Target: RNA-binding protein KhpA from Actinomycetota, possibly a single domain of it.

Target sequence: MDEGAQDITELVKGIVLALVDEPDQAEVTSVYEGETIIVSIQVTPDDVGKIIGRQGRIIKSIRTLARAASSLGDGEQVEVEVLD

Starting binder: SREEKKIKLIDSAADIIPAILADYNGGVDVDEFKKAVKSTTDPEEQLELIKEKAKERVANEEDDDEDGFYKPEQLLKIFEAIIEEVKRFMKRLQ

Co-folded model of the target and the binder:
Amino acid sequence: MDEGAQDITELVKGIVLALVDEPDQAEVTSVYEGETIIVSIQVTPDDVGKIIGRQGRIIKSIRTLARAASSLGDGEQVEVEVLD
Amino acid sequence: SREEKKIKLIDSAADIIPAILADYNGGVDVDEFKKAVKSTTDPEEQLELIKEKAKERVANEEDDDEDGFYKPEQLLKIFEAIIEEVKRFMKRLQ
Repeated sequence: MDEGAQDITELVKGIVLALVDEPDQAEVTSVYEGETIIVSIQVTPDDVGKIIGRQGRIIKSIRTLARAASSLGDGEQVEVEVLD
Repeated sequence: SREEKKIKLIDSAADIIPAILADYNGGVDVDEFKKAVKSTTDPEEQLELIKEKAKERVANEEDDDEDGFYKPEQLLKIFEAIIEEVKRFMKRLQ
């Protein structure tokens, strides 16, 4: 059963694709570091600000959502990072 | 509990939409969004209320000098997509 990381990654990806101007260039992937899921977001440089938001409000909300989603699933620790 | 965890997920969705509005269209009262969500306990109804509140906020904006990153129709599309992704996630866990 590979529901945890895959489901969270798809949730984050769907949100990222909605926020950016170039969704075809956006990648959202995940790997395990120990028992923690690391979700990595890569978008074009012009779209990074749309993911971060002013004072980091959007990325903070995405992190909170991802952690809440993990709690509803397998309960694993989740970290979300924006590459660049 | 499972119900408690679903409430946390909905609460997090209730945070993202105002954050987008605040960053791109000016200030938004987050408590107003959360009050609407608390009027019901059904998760799918809560998500629809969040969406409805977001649409009201977009509809009430003046269109004169808004220099946000998104136009009103883009904001509505973004909010619909976010709500659909949360619904899809919850459906996978049924």

Every structure and outcome here is computed, not measured, with effects inferred by comparing predicted interfaces.

## Variant 1: L9Y

Binder L9, in helix 1, rests against target L65, A68 and A69. What is the likely effect of L9Y?

Prediction: Likely a gain in binding. Y9 keeps those contacts and reaches target L72, so the larger ring probably covers more of this hydrophobic patch. This variant becomes the parent, the design to beat.

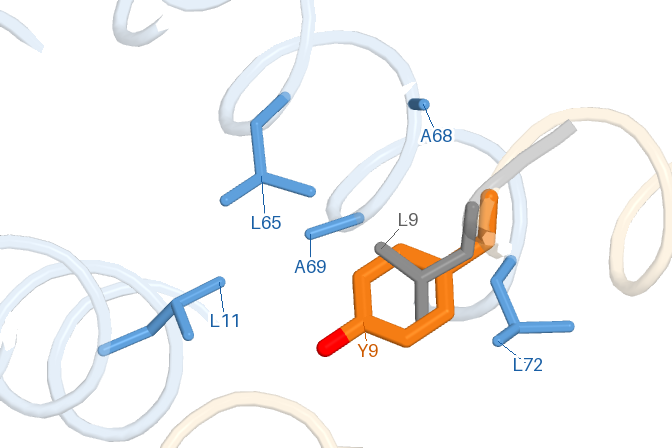
L9Y near target L65, A68, A69 and L72, with old side chains gray, new ones orange and target residues blue. In every panel, a dashed line is a polar contact in that particular model; the text follows the consensus of the predictions, so the two can differ.

## Variant 2: F89Y

Binder F89, in helix 4, contacts target D7, I8, L11 and A69. How should F89Y rank against the parent?

Prediction: Level, so the parent stays. Y89 keeps these contacts and hydrogen-bonds to the target's A69 backbone, which may merely repay the cost of taking its hydroxyl out of water.

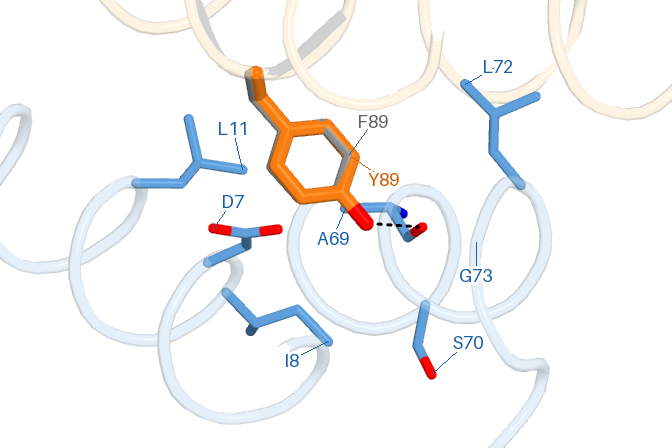
F89Y near target D7, I8, L11 and A69.

## Variant 3: Y9K and E85S

Binder Y9 covers target L65, A68, A69 and L72, while E85 in helix 4 meets target G14. Is modelled binding stronger or weaker with Y9K and E85S?

Prediction: Much weaker, and both are dropped. S85 still meets G14, but K9 finds no lasting partner. A charged lysine probably suits this hydrophobic patch poorly, though neither mutation is tested alone.

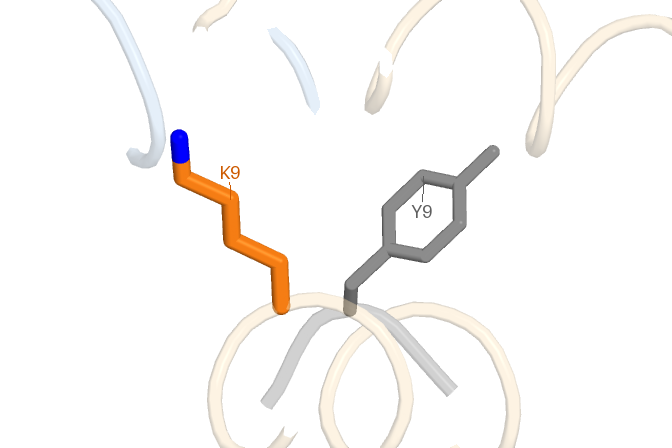
Y9K, with the old binder overlaid on the new pose and no target residue close enough to draw.

## Variant 4: A22I and D23L

In binder helix 1, A22 touches target R57 and D23 forms a salt bridge with target R54. After A22I and D23L, should the binder bind more or less avidly?

Prediction: Far less avidly, so the parent stays. I22 still touches R57, and L23 meets target G53, R54 and I58 but cannot pair charges. Two greasy side chains may be ill suited to this arginine-rich edge.

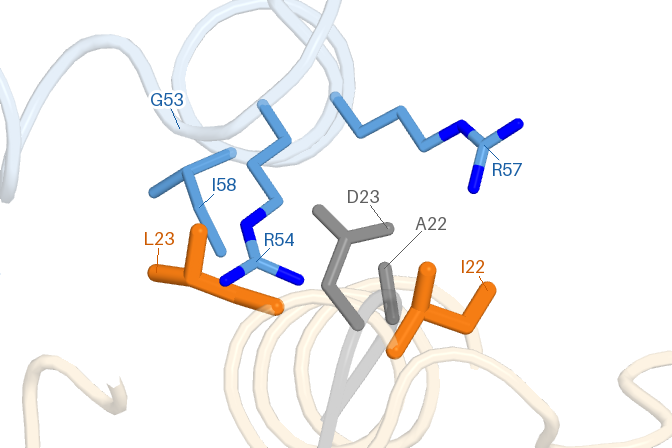
A22I and D23L near target R54, R57 and I58, with the old binder overlaid on the new pose.

## Variant 5: V86I and L93F

In binder helix 4, V86 grazes target L11 and L65, and L93 contacts target L72 and G73. Is predicted binding gained or reduced with V86I and L93F?

Prediction: Neither, and the parent stays. I86 settles against L65 and F93 keeps the leucine's partners. Extra hydrophobic bulk here seems to add little.

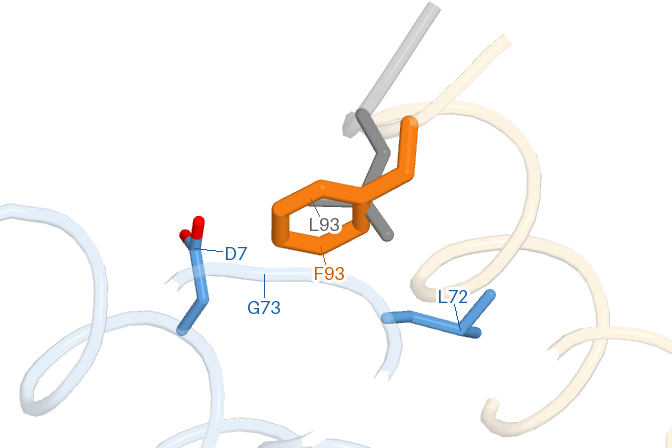
L93F near target D7, L72 and G73.

## Variant 6: D15L and A22Q

In binder helix 1, D15 brushes target S61 and A22 touches target R57. What is the likely effect of D15L and A22Q?

Prediction: Likely no real change, so neither is kept. L15 only skims target S61 and T64, while Q22 hydrogen-bonds to R57. Binder D23 loses its salt bridge to target R54, perhaps offsetting the new bond.

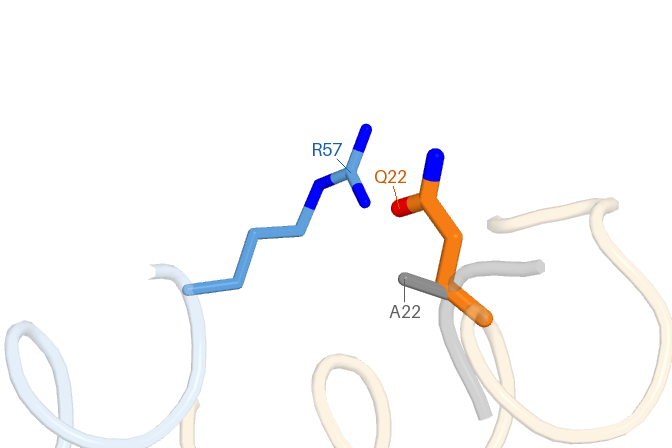
A22Q near target R57.

## Variant 7: E85A and L93H

Binder E85 lies against target G14, and L93 against target L72 and G73. How should the variant with E85A and L93H rank?

Prediction: Above the parent, which it replaces. A85 keeps G14, and H93 hydrogen-bonds to target D7. Binder R2 and F89 also gain contacts with target L72. Alanine may fit neatly against glycine, and histidine offers the aspartate a polar partner, but the credit cannot be divided.

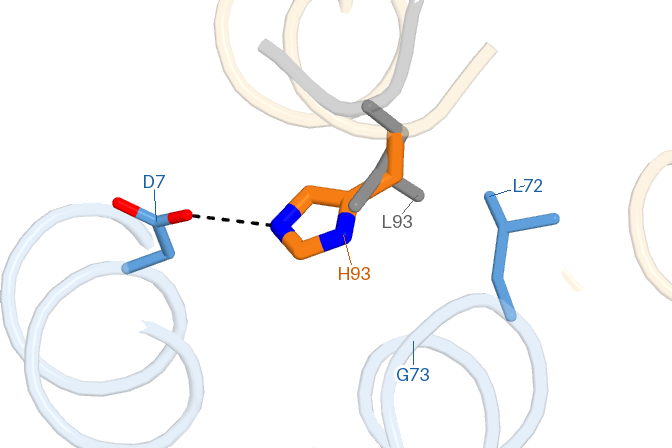
L93H near target D7, L72 and G73.

## Variant 8: A19D

Binder A19, in helix 1, sits against target R57 and I58. Is modelled binding stronger or weaker with A19D?

Prediction: Weaker, so A19 stays. D19 keeps R57 and hydrogen-bonds to target S61, but both it and binder I20 lose target I58. In this parent, the polar bond may not make up for the lost hydrophobic contact.

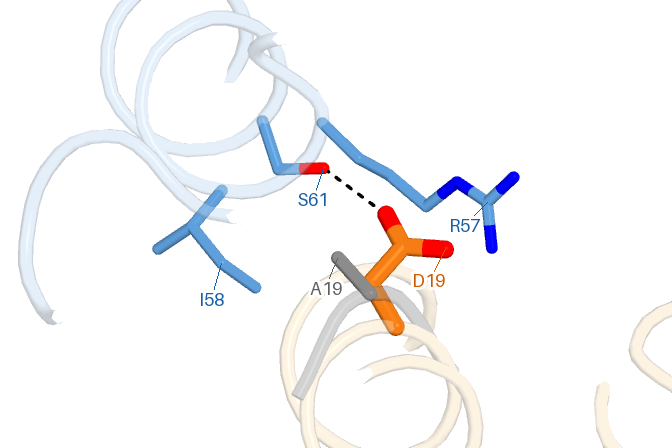
A19D near target R57, I58 and S61.

## Variant 9: A22R and F89I

Binder A22 touches target R57, and F89 spans target D7, I8, L11, A69 and L72. After A22R and F89I, should the binder bind more or less avidly?

Prediction: Far less avidly, and both are discarded. R22 puts a positive charge beside R57, while I89 retains only D7 and L11. Charge repulsion, the missing ring or both could be responsible.

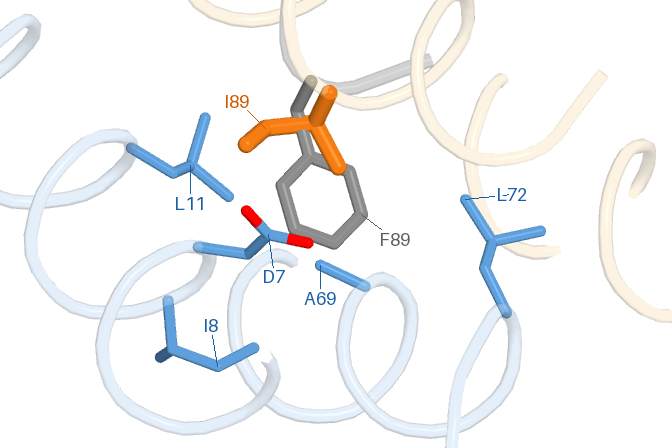
F89I near target D7, I8, L11, A69 and L72.

## Variant 10: D15K and Y70E

Binder D15 brushes target S61. Y70, in a binder loop, contacts target L19 and K50 and hydrogen-bonds to the L19 backbone. Is predicted binding gained or reduced with D15K and Y70E?

Prediction: Reduced, so the parent stays. K15 grazes target S61 and T64, E70 has no stable partner, and binder F69 loses target G49 and K50. The loop's wider loss of contact may matter, though K15 could contribute.

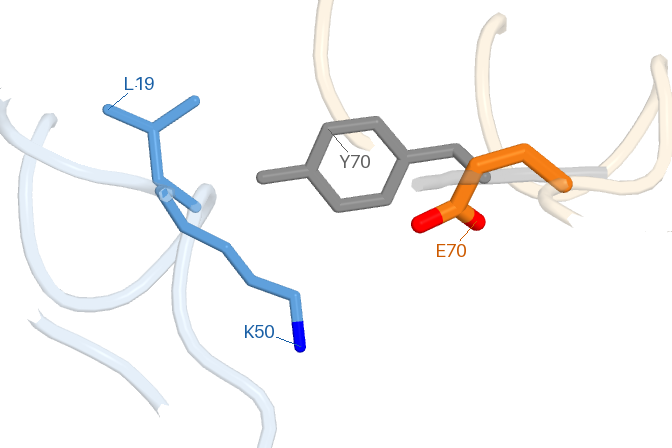
Y70E near target L19 and K50.

## Variant 11: R92K

Binder R92, in helix 4, forms salt bridges with target D7 and E10. What is the likely effect of R92K?

Prediction: Likely no real change, and the parent stays. K92 makes both bridges, suggesting that either positive side chain serves.

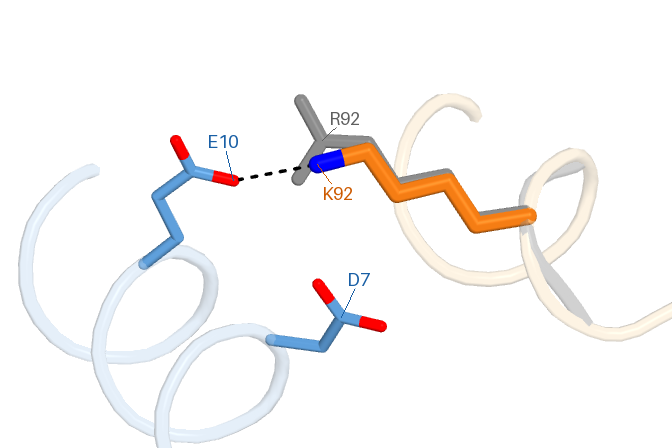
R92K near target D7 and E10.

## Variant 12: D23E

Binder D23 pairs its charge with target R54. How should D23E rank against the parent?

Prediction: Below it, so D23 stays. E23 trades the salt bridge for a hydrogen bond to the R54 backbone and touches target G53 and I58, while binder I20 loses I58. With charge unchanged, the longer side chain probably fits less well.

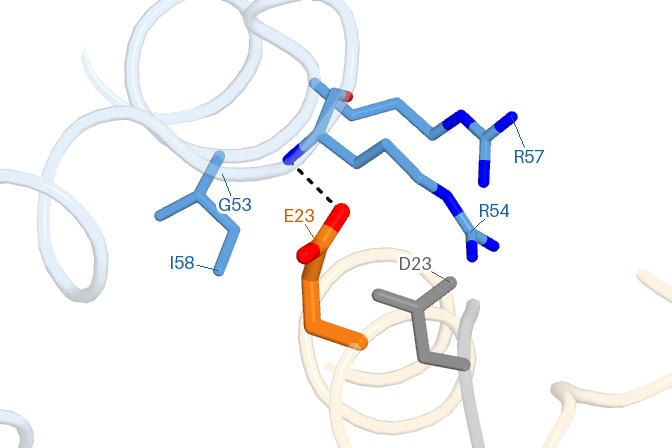
D23E near target G53, R54, R57 and I58.

## Variant 13: F89Y

In the current parent, binder F89 touches target L72 as well as D7, I8, L11 and A69. Is modelled binding stronger or weaker with F89Y?

Prediction: About equal, so F89 stays. Y89 again bonds to the A69 backbone and keeps every partner except L72. The ring seems to matter more than the hydroxyl.

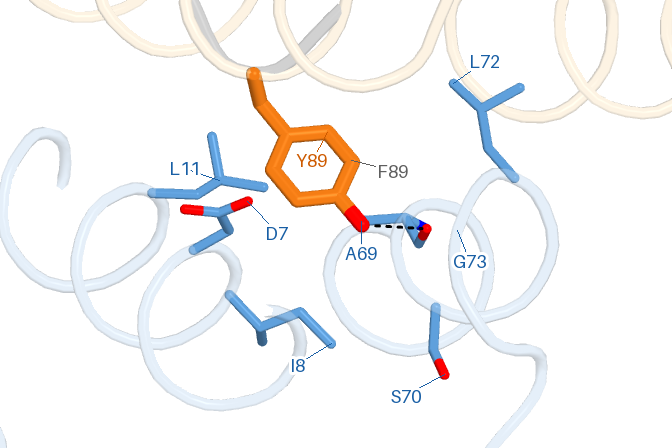
F89Y near target D7, I8, L11, A69 and L72.

## Variant 14: R2V and D23A

Binder R2, in helix 1, hydrogen-bonds to the backbone of target L72, and D23 pairs with target R54. After R2V and D23A, should the binder bind more or less avidly?

Prediction: Less avidly, and neither is kept. V2 makes no steady contact, while A23 touches target I58 and bonds to R54 through its own backbone. Losing either polar side chain could explain the drop.

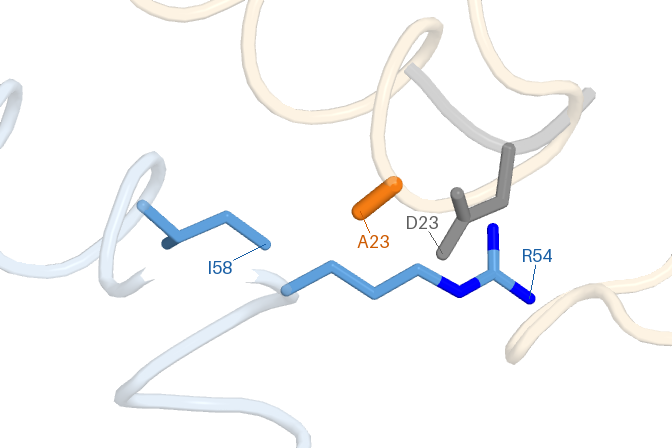
D23A near target R54 and I58.

## Variant 15: D31S

Binder D31, in helix 2, has no lasting contact with the target. Is predicted binding gained or reduced with D31S?

Prediction: Reduced, so D31 stays. S31 makes no steady contact either. Small shifts appear elsewhere, but the contacts do not explain the loss.

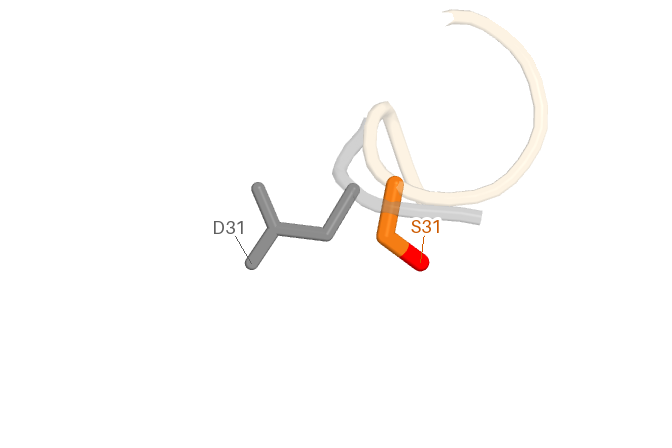
D31S, with no target residue close enough to draw.

## Variant 16: P18V and R92K

Binder P18, in helix 1, has no steady target partner, while R92 bridges to target D7 and E10. What is the likely effect of P18V and R92K?

Prediction: Likely a gain in binding, and this becomes the parent. K92 keeps both bridges and V18 stays off the target, but binder I16 now reaches target I62. Since R92K alone was neutral, P18V probably matters, perhaps because removing proline lets the helix sit more regularly.

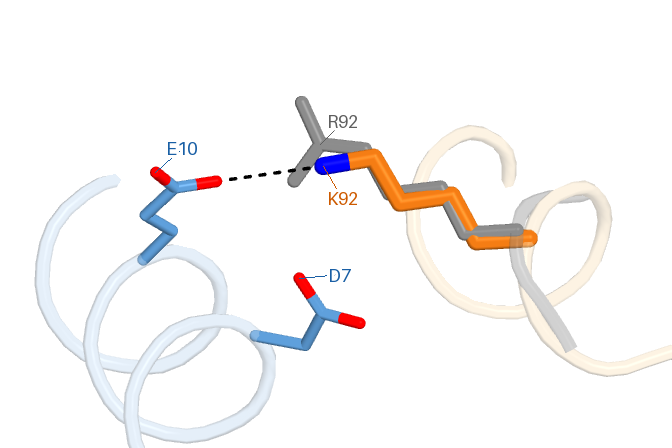
R92K near target D7 and E10.

## Variant 17: A19D

Binder A19 still touches target R57 and I58, now with V18 next door. How should A19D rank against this parent?

Prediction: Level, so A19 stays. D19 again keeps R57, gives up I58 and bonds to target S61. Binder I20 has no I58 contact to lose this time, which may be why the earlier penalty does not recur.

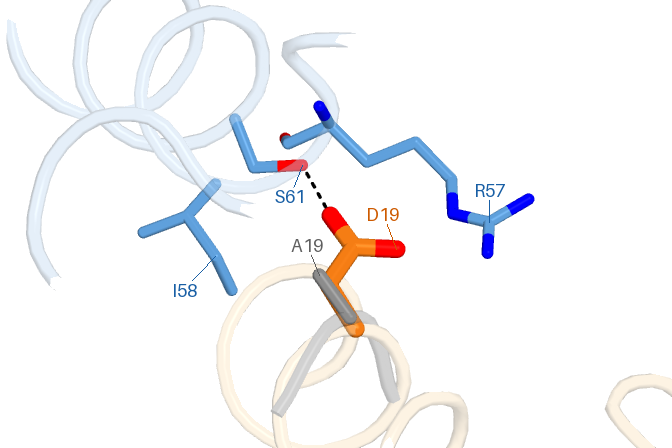
A19D near target R57, I58 and S61.

## Variant 18: A22M and Y70R

Binder A22 now only brushes target R54 and R57, while Y70 holds target L19 and K50. Is modelled binding stronger or weaker with A22M and Y70R?

Prediction: About equal, and the parent stays. M22 remains marginal and R70 has no stable partner, but binder D23 gains a salt bridge with target R57. Either that compensates or Y70's contacts are dispensable here.

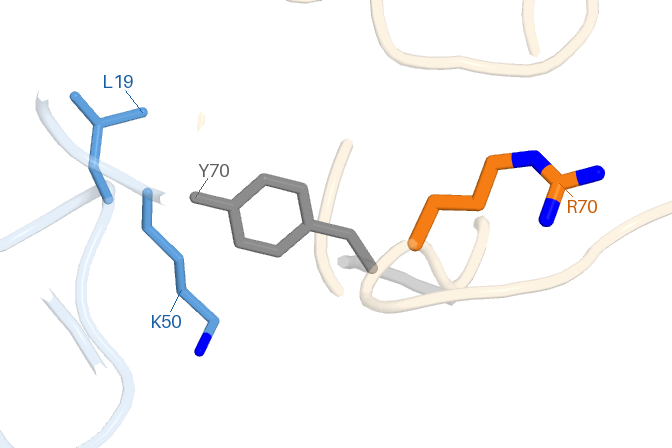
Y70R near target L19 and K50.

## What this target wants

The best design is variant 16, carrying L9Y, P18V, E85A, R92K and L93H. It ranks far above the start in predicted binding, with a confidently modelled interface.

Final binder: SREEKKIKYIDSAADIIVAILADYNGGVDVDEFKKAVKSTTDPEEQLELIKEKAKERVANEEDDDEDGFYKPEQLLKIFEAIIEAVKRFMKKHQ

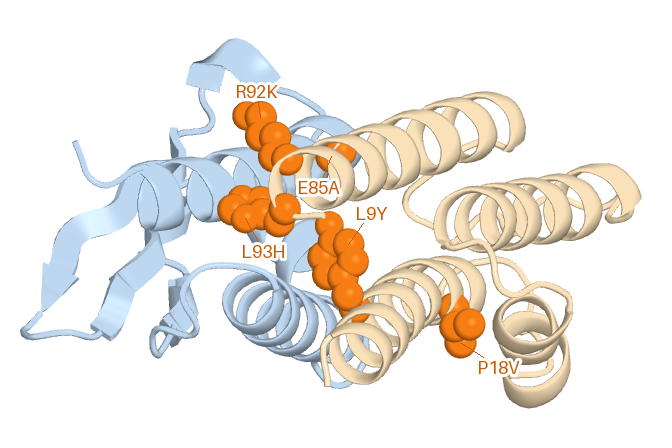
The final complex, with the target pale blue, the binder pale orange and side chains changed from the start as orange spheres.

The predictions favor aromatic rings on the target's hydrophobic helical face: tyrosine at binder position 9 over target L65, A68, A69 and L72, and phenylalanine or tyrosine at binder 89 by target I8, L11 and A69. Binder I16, I20 and I82, never varied, extend this surface, and a small alanine at 85 is accommodated against target G14.

At the edges, they favor polar complements: lysine or arginine at binder 92 for target D7 and E10, and aspartate at binder 23 beside target R54. Histidine at binder 93, bonding to D7, and valine replacing proline at 18 each belong to a favored pair of mutations.

Avoid glutamate at binder 23, and be wary of hydrophobic residues there, lysine at 9, isoleucine at 89, glutamate at 70 and arginine at 22, although these were disfavored only in pairs. An added hydrogen bond does not by itself promise better predicted binding, and positions off the interface, such as binder 31, can still matter.